Target, galactosyldiacylglycerol synthase from Chloroflexota: MEYKIYNNESGELLGAINDTEMASLTSLLEEESAEDRDYYITADTVDYLEANGADAALVALLRKAVGGADGVEIRWSRAG

Starting antibody Fv, with heavy (HC) and light (LC) chains each numbered sequentially: VH: EVTLKESGPALVKPTQTLTLTCTFSGFPNLRKMGHLGWIRQPPGKALEWLANIGHSGITIYNPSLKNRLTISKDTSKNQVVLTMTNMDPVDTATYYCARFKPSSPSVWGQGTMVTVSS VL: DIQMTQSPSSLSASVGDRVTITCLASEDIDDFLAWYQQKPGKAPKLLIYAADKLQSGVPSRFSGSGSGTDYTLTISSLQPEDFATYYCQQLFSLRFTFGGGTKVEIK

Co-folded model of the target and the binder:
């Protein structure tokens, strides 16, 4: 299964992740609703994910998405 | 529990600038607040989205009204503010504040009626 | 801009009828769609979010379906309290546009 990741501010497609990577996002970042398809990601968020076993490809995608900014809002959708 | 409440004038004269304030509360994590925005509805007509502002401060406007709208937020006051310039009687509507997250339930204020007349 | 074309603009139906209302998006909105019920003088009430998820407290006779550009709200057995106007809203783009509304009248 493939999930598309978008920058929620620009609409840019940032990349795609697999079921294991998606499970890392939903299980580690899920605090307010299990149905959320959007997350605010900071460098600290990415460090947290890496420390808790998220794979290198997911970590790299999210670090690139944050860049030098304070954070970025992302969303996901199931590929088509 | 997340709540939103609109405030502003009930009556505005043509050509004046409308300022509406949305006071929000109950977000356990402001980083997940999503987009706070404004929707209006003229009497008997459809809902029309106006503008929203995201957690990061990014503003997005209805292109047909972009030159008349400004949205800002002050998280220290738990407020989002909309200004709309050059008001006209056709802008008479109920104005709603709402929170949107694309795949989550929306939250709406009760709305505030704004009448534009001499 | 994503245009939401809602149909029909109005309909009349009897209590107990199955009612369907459709929304057609001008481009794929990937299930980022909500349905609202609105009664005169009231704020819109959320019925369905994420295309098919029923909001808490909404009767199970309401359901959402569809994907891509085509979405449907279904009321399986129309009740007298369902007289209202219904709106769809896309939330794929951050320009959260609405459909034009469907007025449902009870015969």
């Amino acid at each position: 299964m493939e999930y598309k990741i978008y920058n929620n501010e620009s609409g840019e497609l940032l990349g795609a992740i697999n079921d294991t990577e998606m499970a890392s996002l939903t299980s580690l970042l899920e605090e307010e609703s299990a149905e959320d398809r959007d997350y605010y990601i900071t460098a600290d968020t990415v460090d947290y994910l890496e420390a808790n076993g998220a794979d290198a490809a997911l970590v790299a995608l999210l670090r690139k998405a944050v860049g030098g900014a304070d954070g970025v809002e992302i969303r996901w959708s199931r590929a088509g | 529990e997340v709540t939103l409440k609109e405030s502003g004038p009930a009556l505005v004269k043509p050509t004046q600038t409308l300022t509406l304030t949305c006071t929000f509360s109950g977000f356990p994590n402001l980083r997940k607040m999503g987009h706070l925005g404004w929707i209006r509805q003229p009497p008997g007509k459809a809902l029309e989205w106006l503008a929203n502002i995201g957690h990061s401060g990014i503003t997005i406007y209805n292109p047909s009204l972009k030159n008349r709208l400004t949205i800002s937020k002050d998280t220290s006051k738990n407020q989002v503010v909309l200004t709309m310039t050059n008001m006209d009687p056709v802008d008479t509507a109920t104005y709603y504040c709402a929170r949107f997250k694309p795949s989550s339930p929306s939250v709406w204020g009760q709305g505030t009626m704004v009448t534009v007349s001499s | 801009d994503i245009q939401m074309t809602q149909s029909p603009s109005s309909l009349s139906a009897s209590v107990g009828d199955r009612v369907t209302i459709t929304c057609l998006a001008s481009e794929d909105i990937d299930d980022f769609l909500a349905w609202y019920q609105q009664k005169p003088g009231k704020a819109p009430k959320l019925l369905i979010y994420a295309a098919d998820k029923l909001q808490s407290g909404v009767p199970s006779r309401f359901s959402g379906s569809g994907s891509g550009t085509d979405y449907t709200l279904t009321i399986s057995s129309l009740q007298p309290e369902d007289f209202a106007t219904y709106y769809c809203q896309q939330l794929f783009s951050l320009r959260f546009t609405f459909g034009g509304g469907t007025k449902v009248e009870i015969k």

All structures and binding outcomes here were predicted by a model, and none was measured experimentally.

## Candidate 1: LC D30F

LC D30F, in CDR-L1, came out far behind the starting design in the prediction. The aspartate had hydrogen-bonded to target S77, which phenylalanine's side chain cannot do, and the model found no reliable binding pose. A bulky nonpolar ring probably suited this polar spot poorly. The starting design remained the incumbent.

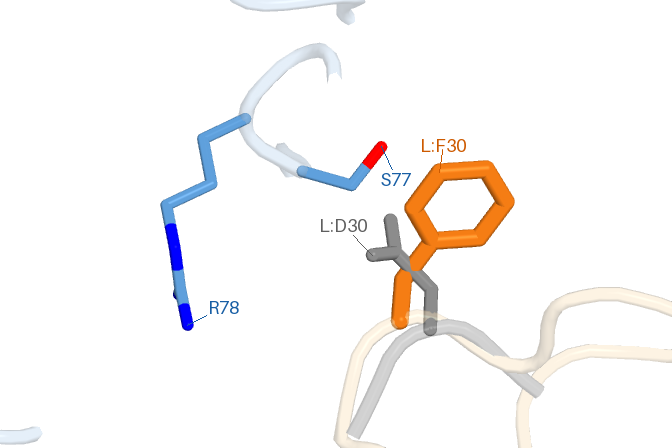
LC D30F near target S77 and R78, with the old side chain gray, the new one orange and target residues blue. Dashes in these pictures mark polar contacts in a single prediction; the discussion ignores those that don't recur across predictions.

## Candidate 2: HC S56H

Predicted binding was stronger with HC S56H, which became the incumbent. The CDR-H2 serine had hydrogen-bonded to target E9. Histidine kept that link, added packing and a backbone hydrogen bond there, and bonded to target D70, probably thanks to its longer reach.

HC G57 and I58 also gained backbone bonds to target E9, and HC H35 bonded to the backbone of target N8. Together these gains apparently outweighed losing the HC K101 salt bridge to target D38 and LC F32's packing against target S77.

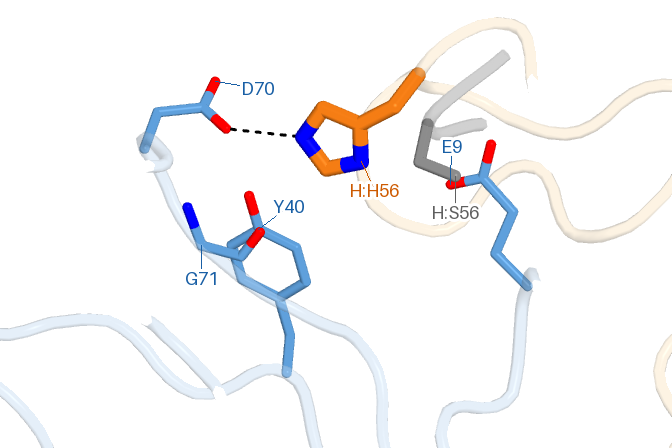
HC S56H near target E9 and D70, with the old binder laid onto the new pose.

## Candidate 3: HC K32R, HC I58V, LC F32Y

HC K32R, HC I58V and LC F32Y together came out ahead in the prediction and were carried forward. In CDR-H1, lysine had simply rested against target Y40. Arginine also packed against target E32, formed salt bridges with D38 and E73, and bonded to the D38 backbone, as befits a branched, positive group in an acidic patch.

The tyrosine preserved packing with target R37 and R75 while adding a hydrogen bond to the W76 backbone. Valine made the same contacts as isoleucine. In CDR-H3, HC K101, S103 and S104 gained polar contacts with target D38, R37 and D36, respectively. No single mutation could be credited.

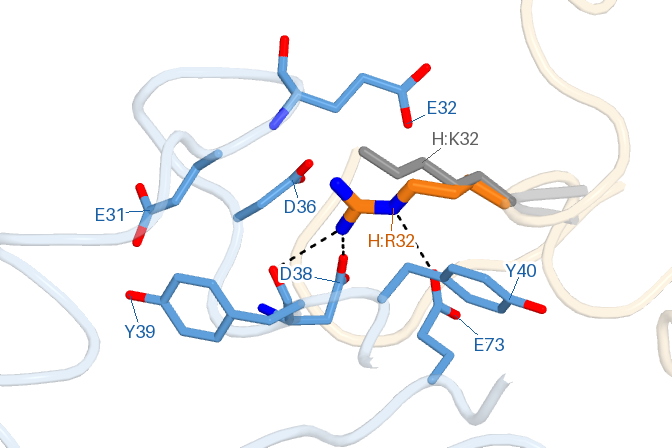
HC K32R among target E32, D38, Y40 and E73.

## Candidate 4: HC K101R, HC S103W, LC F92M

Combining HC K101R, HC S103W and LC F92M made predicted binding much weaker, and the incumbent stayed. HC K101 had formed salt bridges with target E32, D38 and E73, while HC S103 had engaged target R37. In CDR-L3, LC F92 had packed against target Y6 and made a backbone bond to R75. Without a dependable pose, the cause could not be traced to any one site.

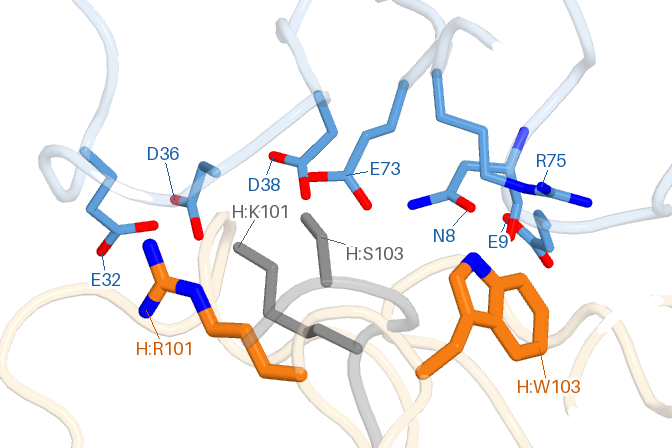
HC S103W and K101R near target D36, D38 and E73, laid onto the earlier design's pose.

## Candidate 5: HC R31V, HC P102S, LC D28V

The candidate carrying HC R31V, HC P102S and LC D28V fell behind in the prediction and was dropped. HC V31 still packed against target Y40, as arginine had. However, HC S102 only grazed target N8 and R75, where proline had packed, and LC V28 lost the aspartate's contact with target A79. Packing against target R37, R75 and R78 also thinned elsewhere, suggesting a generally looser fit.

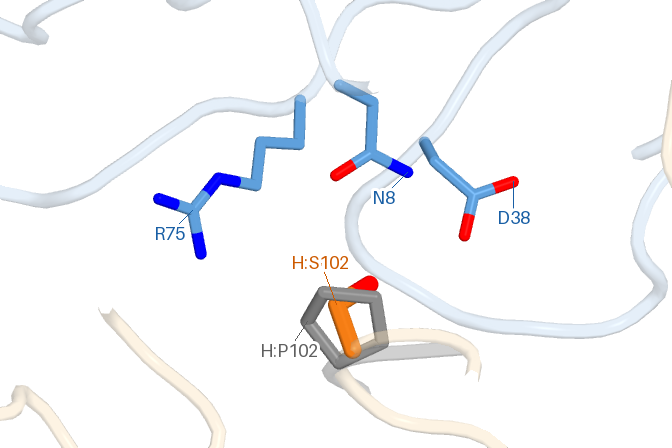
HC P102S beside target N8, D38 and R75.

## Candidate 6: HC R31K, LC L94P, LC R95K

With HC R31K, LC L94P and LC R95K, predicted binding was far weaker, so none was kept. HC R31 had lain against target Y40 and LC L94 against the target's E9–G11 loop, whereas LC R95 had no stable partner on the target. The variant could not be placed with confidence. Proline may have distorted CDR-L3 while removing leucine's packing, but its effect was not isolated.

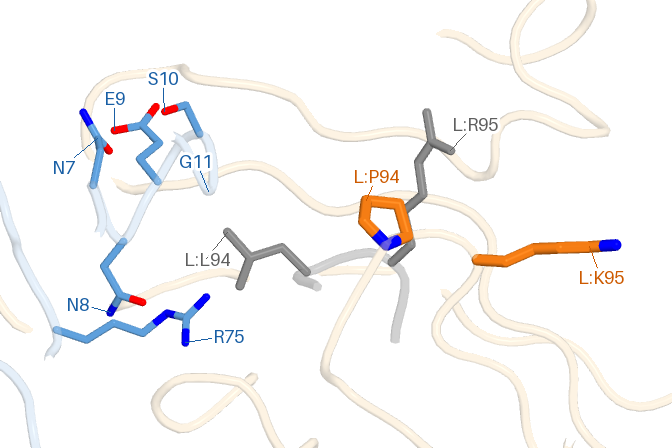
LC L94P and R95K near target E9, S10 and G11, laid onto the earlier design's pose.

## Candidate 7: HC H56K, HC I60Y, LC D31N

HC H56K, HC I60Y and LC D31N left the design far behind the incumbent in the prediction and were discarded. The histidine had hydrogen-bonded to target E9 and D70, the isoleucine had brushed E9 and S10, and the aspartate had formed salt bridges with R37 and R78. No convincing pose emerged. Losing histidine's bonding geometry or the negative charge could have contributed, as could tyrosine's bulk.

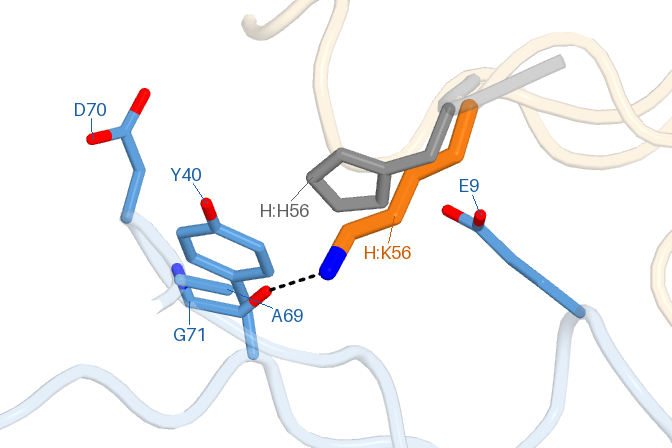
HC H56K near target E9, Y40 and D70.

## Candidate 8: HC H35D

HC H35D alone greatly weakened predicted binding and was not retained. This CDR-H1 histidine had bonded to the backbone of target N8 and E9 and packed against E9. With aspartate, the binding pose was uncertain. The shorter side chain probably could not replace those bonds, and its charge may have repelled the glutamate.

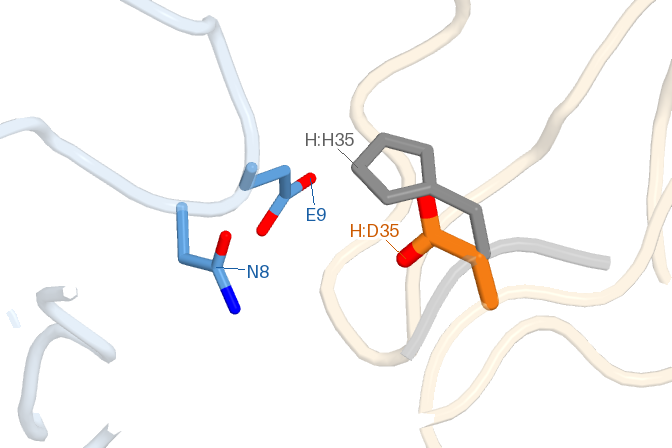
HC H35D beside target N8 and E9, laid onto the earlier design's pose.

## Candidate 9: LC D30Y

The prediction put LC D30Y far behind, leaving the incumbent in place. By now the aspartate formed salt bridges with target R37 and R78, hydrogen-bonded to S77 and packed along S77–A79. Tyrosine, like phenylalanine earlier, gave no trustworthy pose. Adding a hydroxyl to the ring was evidently insufficient, suggesting that the site favored negative charge, small size or both.

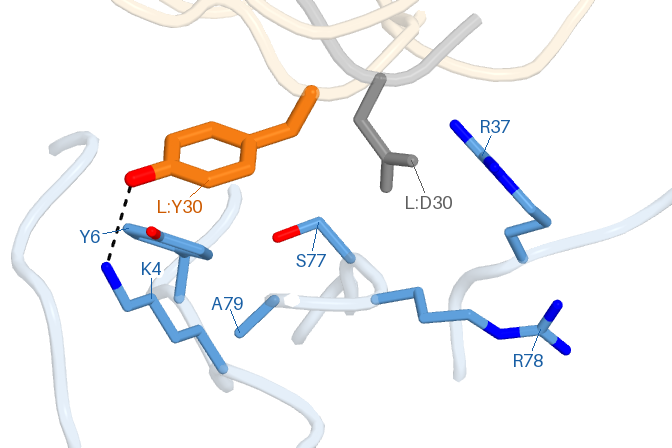
LC D30Y among target R37, S77, R78 and A79.

## Candidate 10: HC K101Y

Predicted binding was much weaker after HC K101Y, and the lysine stayed. From CDR-H3 it had paired with target E32, D38 and E73, whereas the tyrosine variant could not be positioned reliably. A neutral ring cannot form salt bridges, so this single mutation pointed to a need for positive charge opposite the acidic cluster.

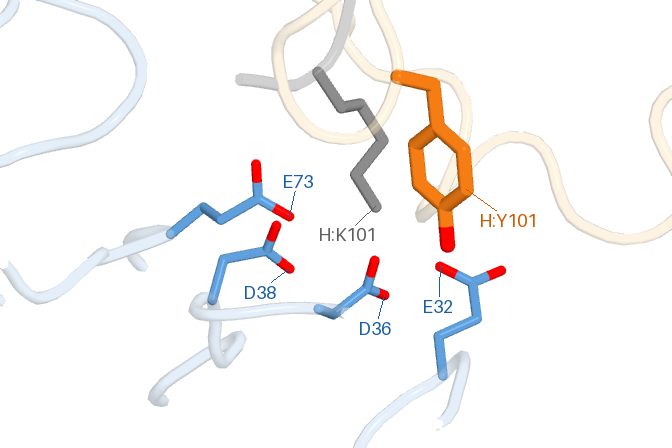
HC K101Y near target E32, D38 and E73, laid onto the earlier design's pose.

## Candidate 11: HC P102S, LC D30G, LC D31S

Together, HC P102S, LC D30G and LC D31S came out far behind in the prediction and were set aside. The proline had packed against target N8 and R75, and both aspartates had paired with target R37 and R78. The new complex was too uncertain to interpret. Stripping charge from CDR-L1 was a plausible cause, although HC P102S had also appeared in an earlier losing candidate.

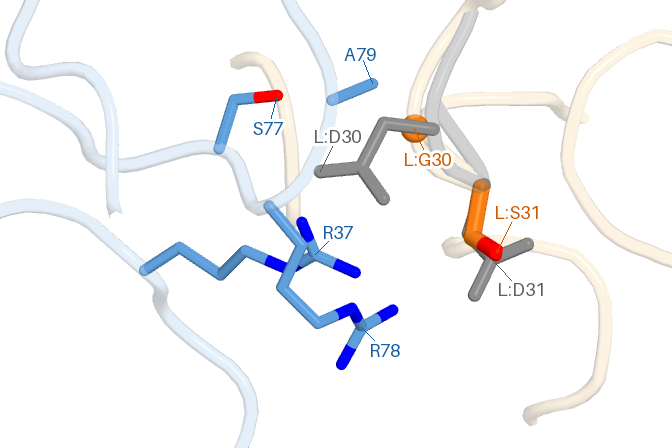
LC D30G and D31S near target R37, S77 and R78, laid onto the earlier design's pose.

## Candidate 12: HC R31K, HC S103N, LC Y32T

HC R31K, HC S103N and LC Y32T gave weaker predicted binding, so the incumbent held. Lysine preserved the contact with target Y40. Asparagine still packed against target R37 but lost serine's bond to its backbone. Threonine, probably too short, kept none of tyrosine's contacts with target R37, R75 and W76. HC H35, HC K101 and LC D30 also lost polar contacts, so the changes extended beyond the mutated sites.

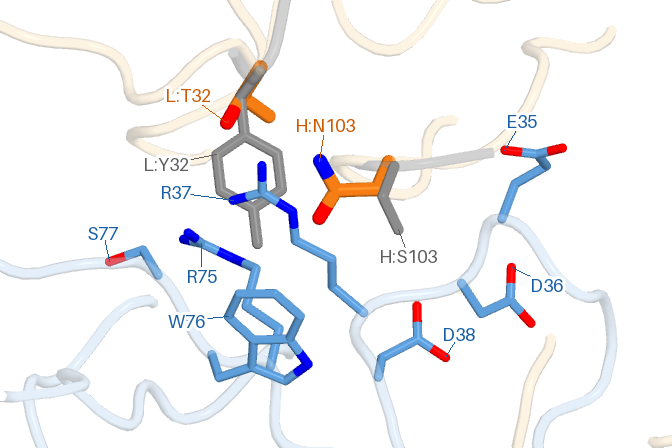
HC S103N and LC Y32T near target R37, R75 and W76.

## Candidate 13: HC R31K, HC K101R, HC S103W

The combination of HC R31K, K101R and S103W came out ahead in the prediction and became the incumbent. HC K31 maintained packing with target Y40, and HC R101 kept the salt bridges to target D38 and E73, though not E32. Tryptophan bonded to the backbone of target E35 instead of R37 and packed against both D36 and R37. Its broad ring may have compensated for the lost bond between HC S104 and target D36.

Candidate 4 had contained the same CDR-H3 mutations, which made LC F92M the likely liability there, although the two candidates also differed at HC 31.

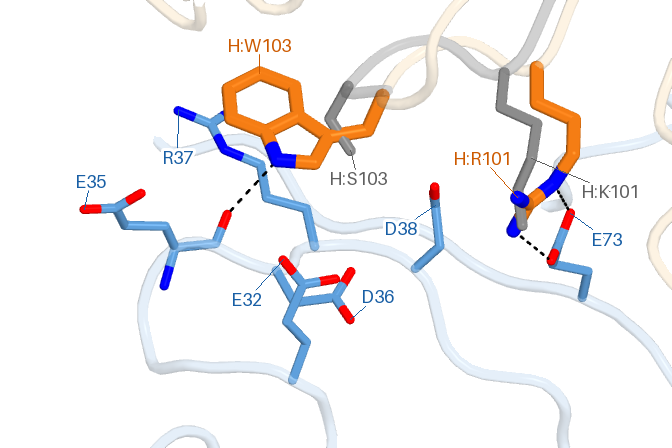
HC S103W and K101R among target E35, D36, R37, D38 and E73.

## Candidate 14: HC R101N, HC S104D, LC D31R

Predicted binding became far weaker with HC R101N, HC S104D and LC D31R, and all were dropped. HC R101 had paired with target D38 and E73. HC S104 only skimmed target D38, and LC D31 by then only skimmed target R37. No reliable pose was found, but charge offered an explanation: the mutations removed a positive group from the acidic patch, added a negative one beside it and put an arginine near another arginine.

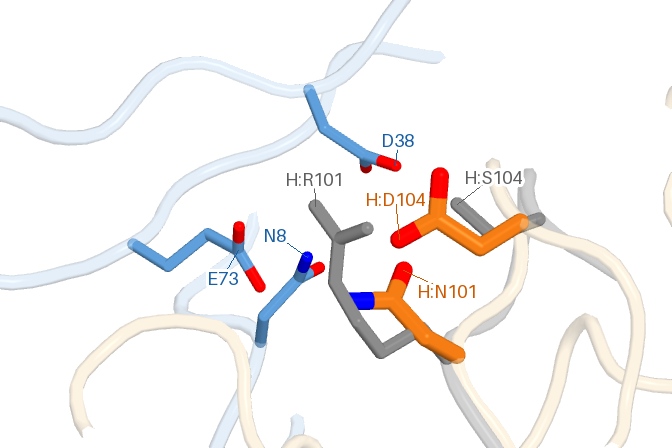
HC R101N and S104D near target D38 and E73, laid onto the earlier design's pose.

## Candidate 15: HC G54S, LC D28S, LC Y32W

HC G54S, LC D28S and LC Y32W came out behind in the prediction and were not adopted. HC S54 bonded to and packed against target E9, which glycine had hardly touched, but HC G57 and V58 lost their backbone bonds to it. LC S28 no longer held target A79. LC W32 retained packing with target R37 and R75 without tyrosine's bond to W76, and HC P102 lost its packing with target R75. The new contacts apparently did not repay these losses.

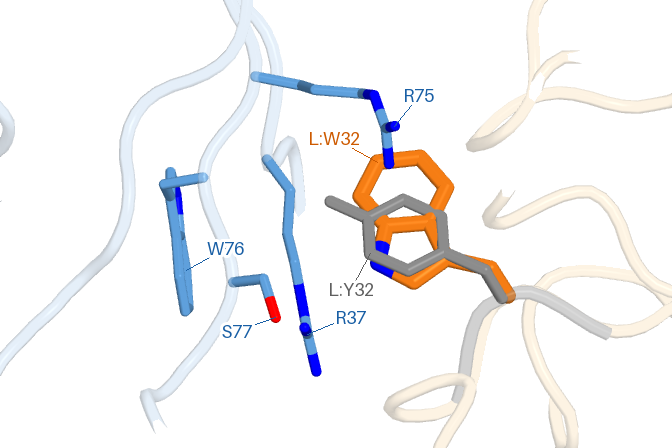
LC Y32W beside target R37, R75 and W76.

## The resulting design

Candidate 13 was the best overall, with far stronger predicted binding than the start and a moderately confident modelled interface. It carried HC R31K, K32R, S56H, I58V, K101R and S103W, plus LC F32Y.

Final sequences: VH: EVTLKESGPALVKPTQTLTLTCTFSGFPNLKRMGHLGWIRQPPGKALEWLANIGHHGVTIYNPSLKNRLTISKDTSKNQVVLTMTNMDPVDTATYYCARFRPWSPSVWGQGTMVTVSS VL: DIQMTQSPSSLSASVGDRVTITCLASEDIDDYLAWYQQKPGKAPKLLIYAADKLQSGVPSRFSGSGSGTDYTLTISSLQPEDFATYYCQQLFSLRFTFGGGTKVEIK

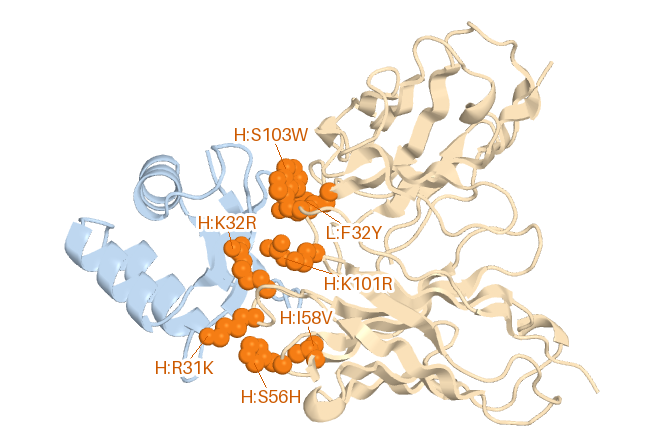
The whole final complex, with the target pale blue, the binder pale orange and side chains that differ from the start as orange spheres.

The predictions favored matching two oppositely charged target patches. Positive side chains at HC 32 and 101, both arginine in the best design, faced target D38 and E73, while aspartate at LC 30 met target R37, S77 and R78. The target's E9 loop was held by histidines at HC 35 and 56 and by the CDR-H2 backbone.

Around these anchors, the favored design used tyrosine at LC 32 and tryptophan at HC 103 to combine packing with bonds to the target backbone. HC P102, LC F92 and LC L94 added nonpolar packing. Evidence for these surrounding positions came only from combined mutations.

The clearest things to avoid were aromatic rings at LC 30, aspartate at HC 35 and loss of positive charge at HC 101. More tentatively, the predictions disfavored shrinking LC 32, replacing HC P102, altering the CDR-L3 packing residues, or adding contacts to target E9 at the expense of existing backbone bonds.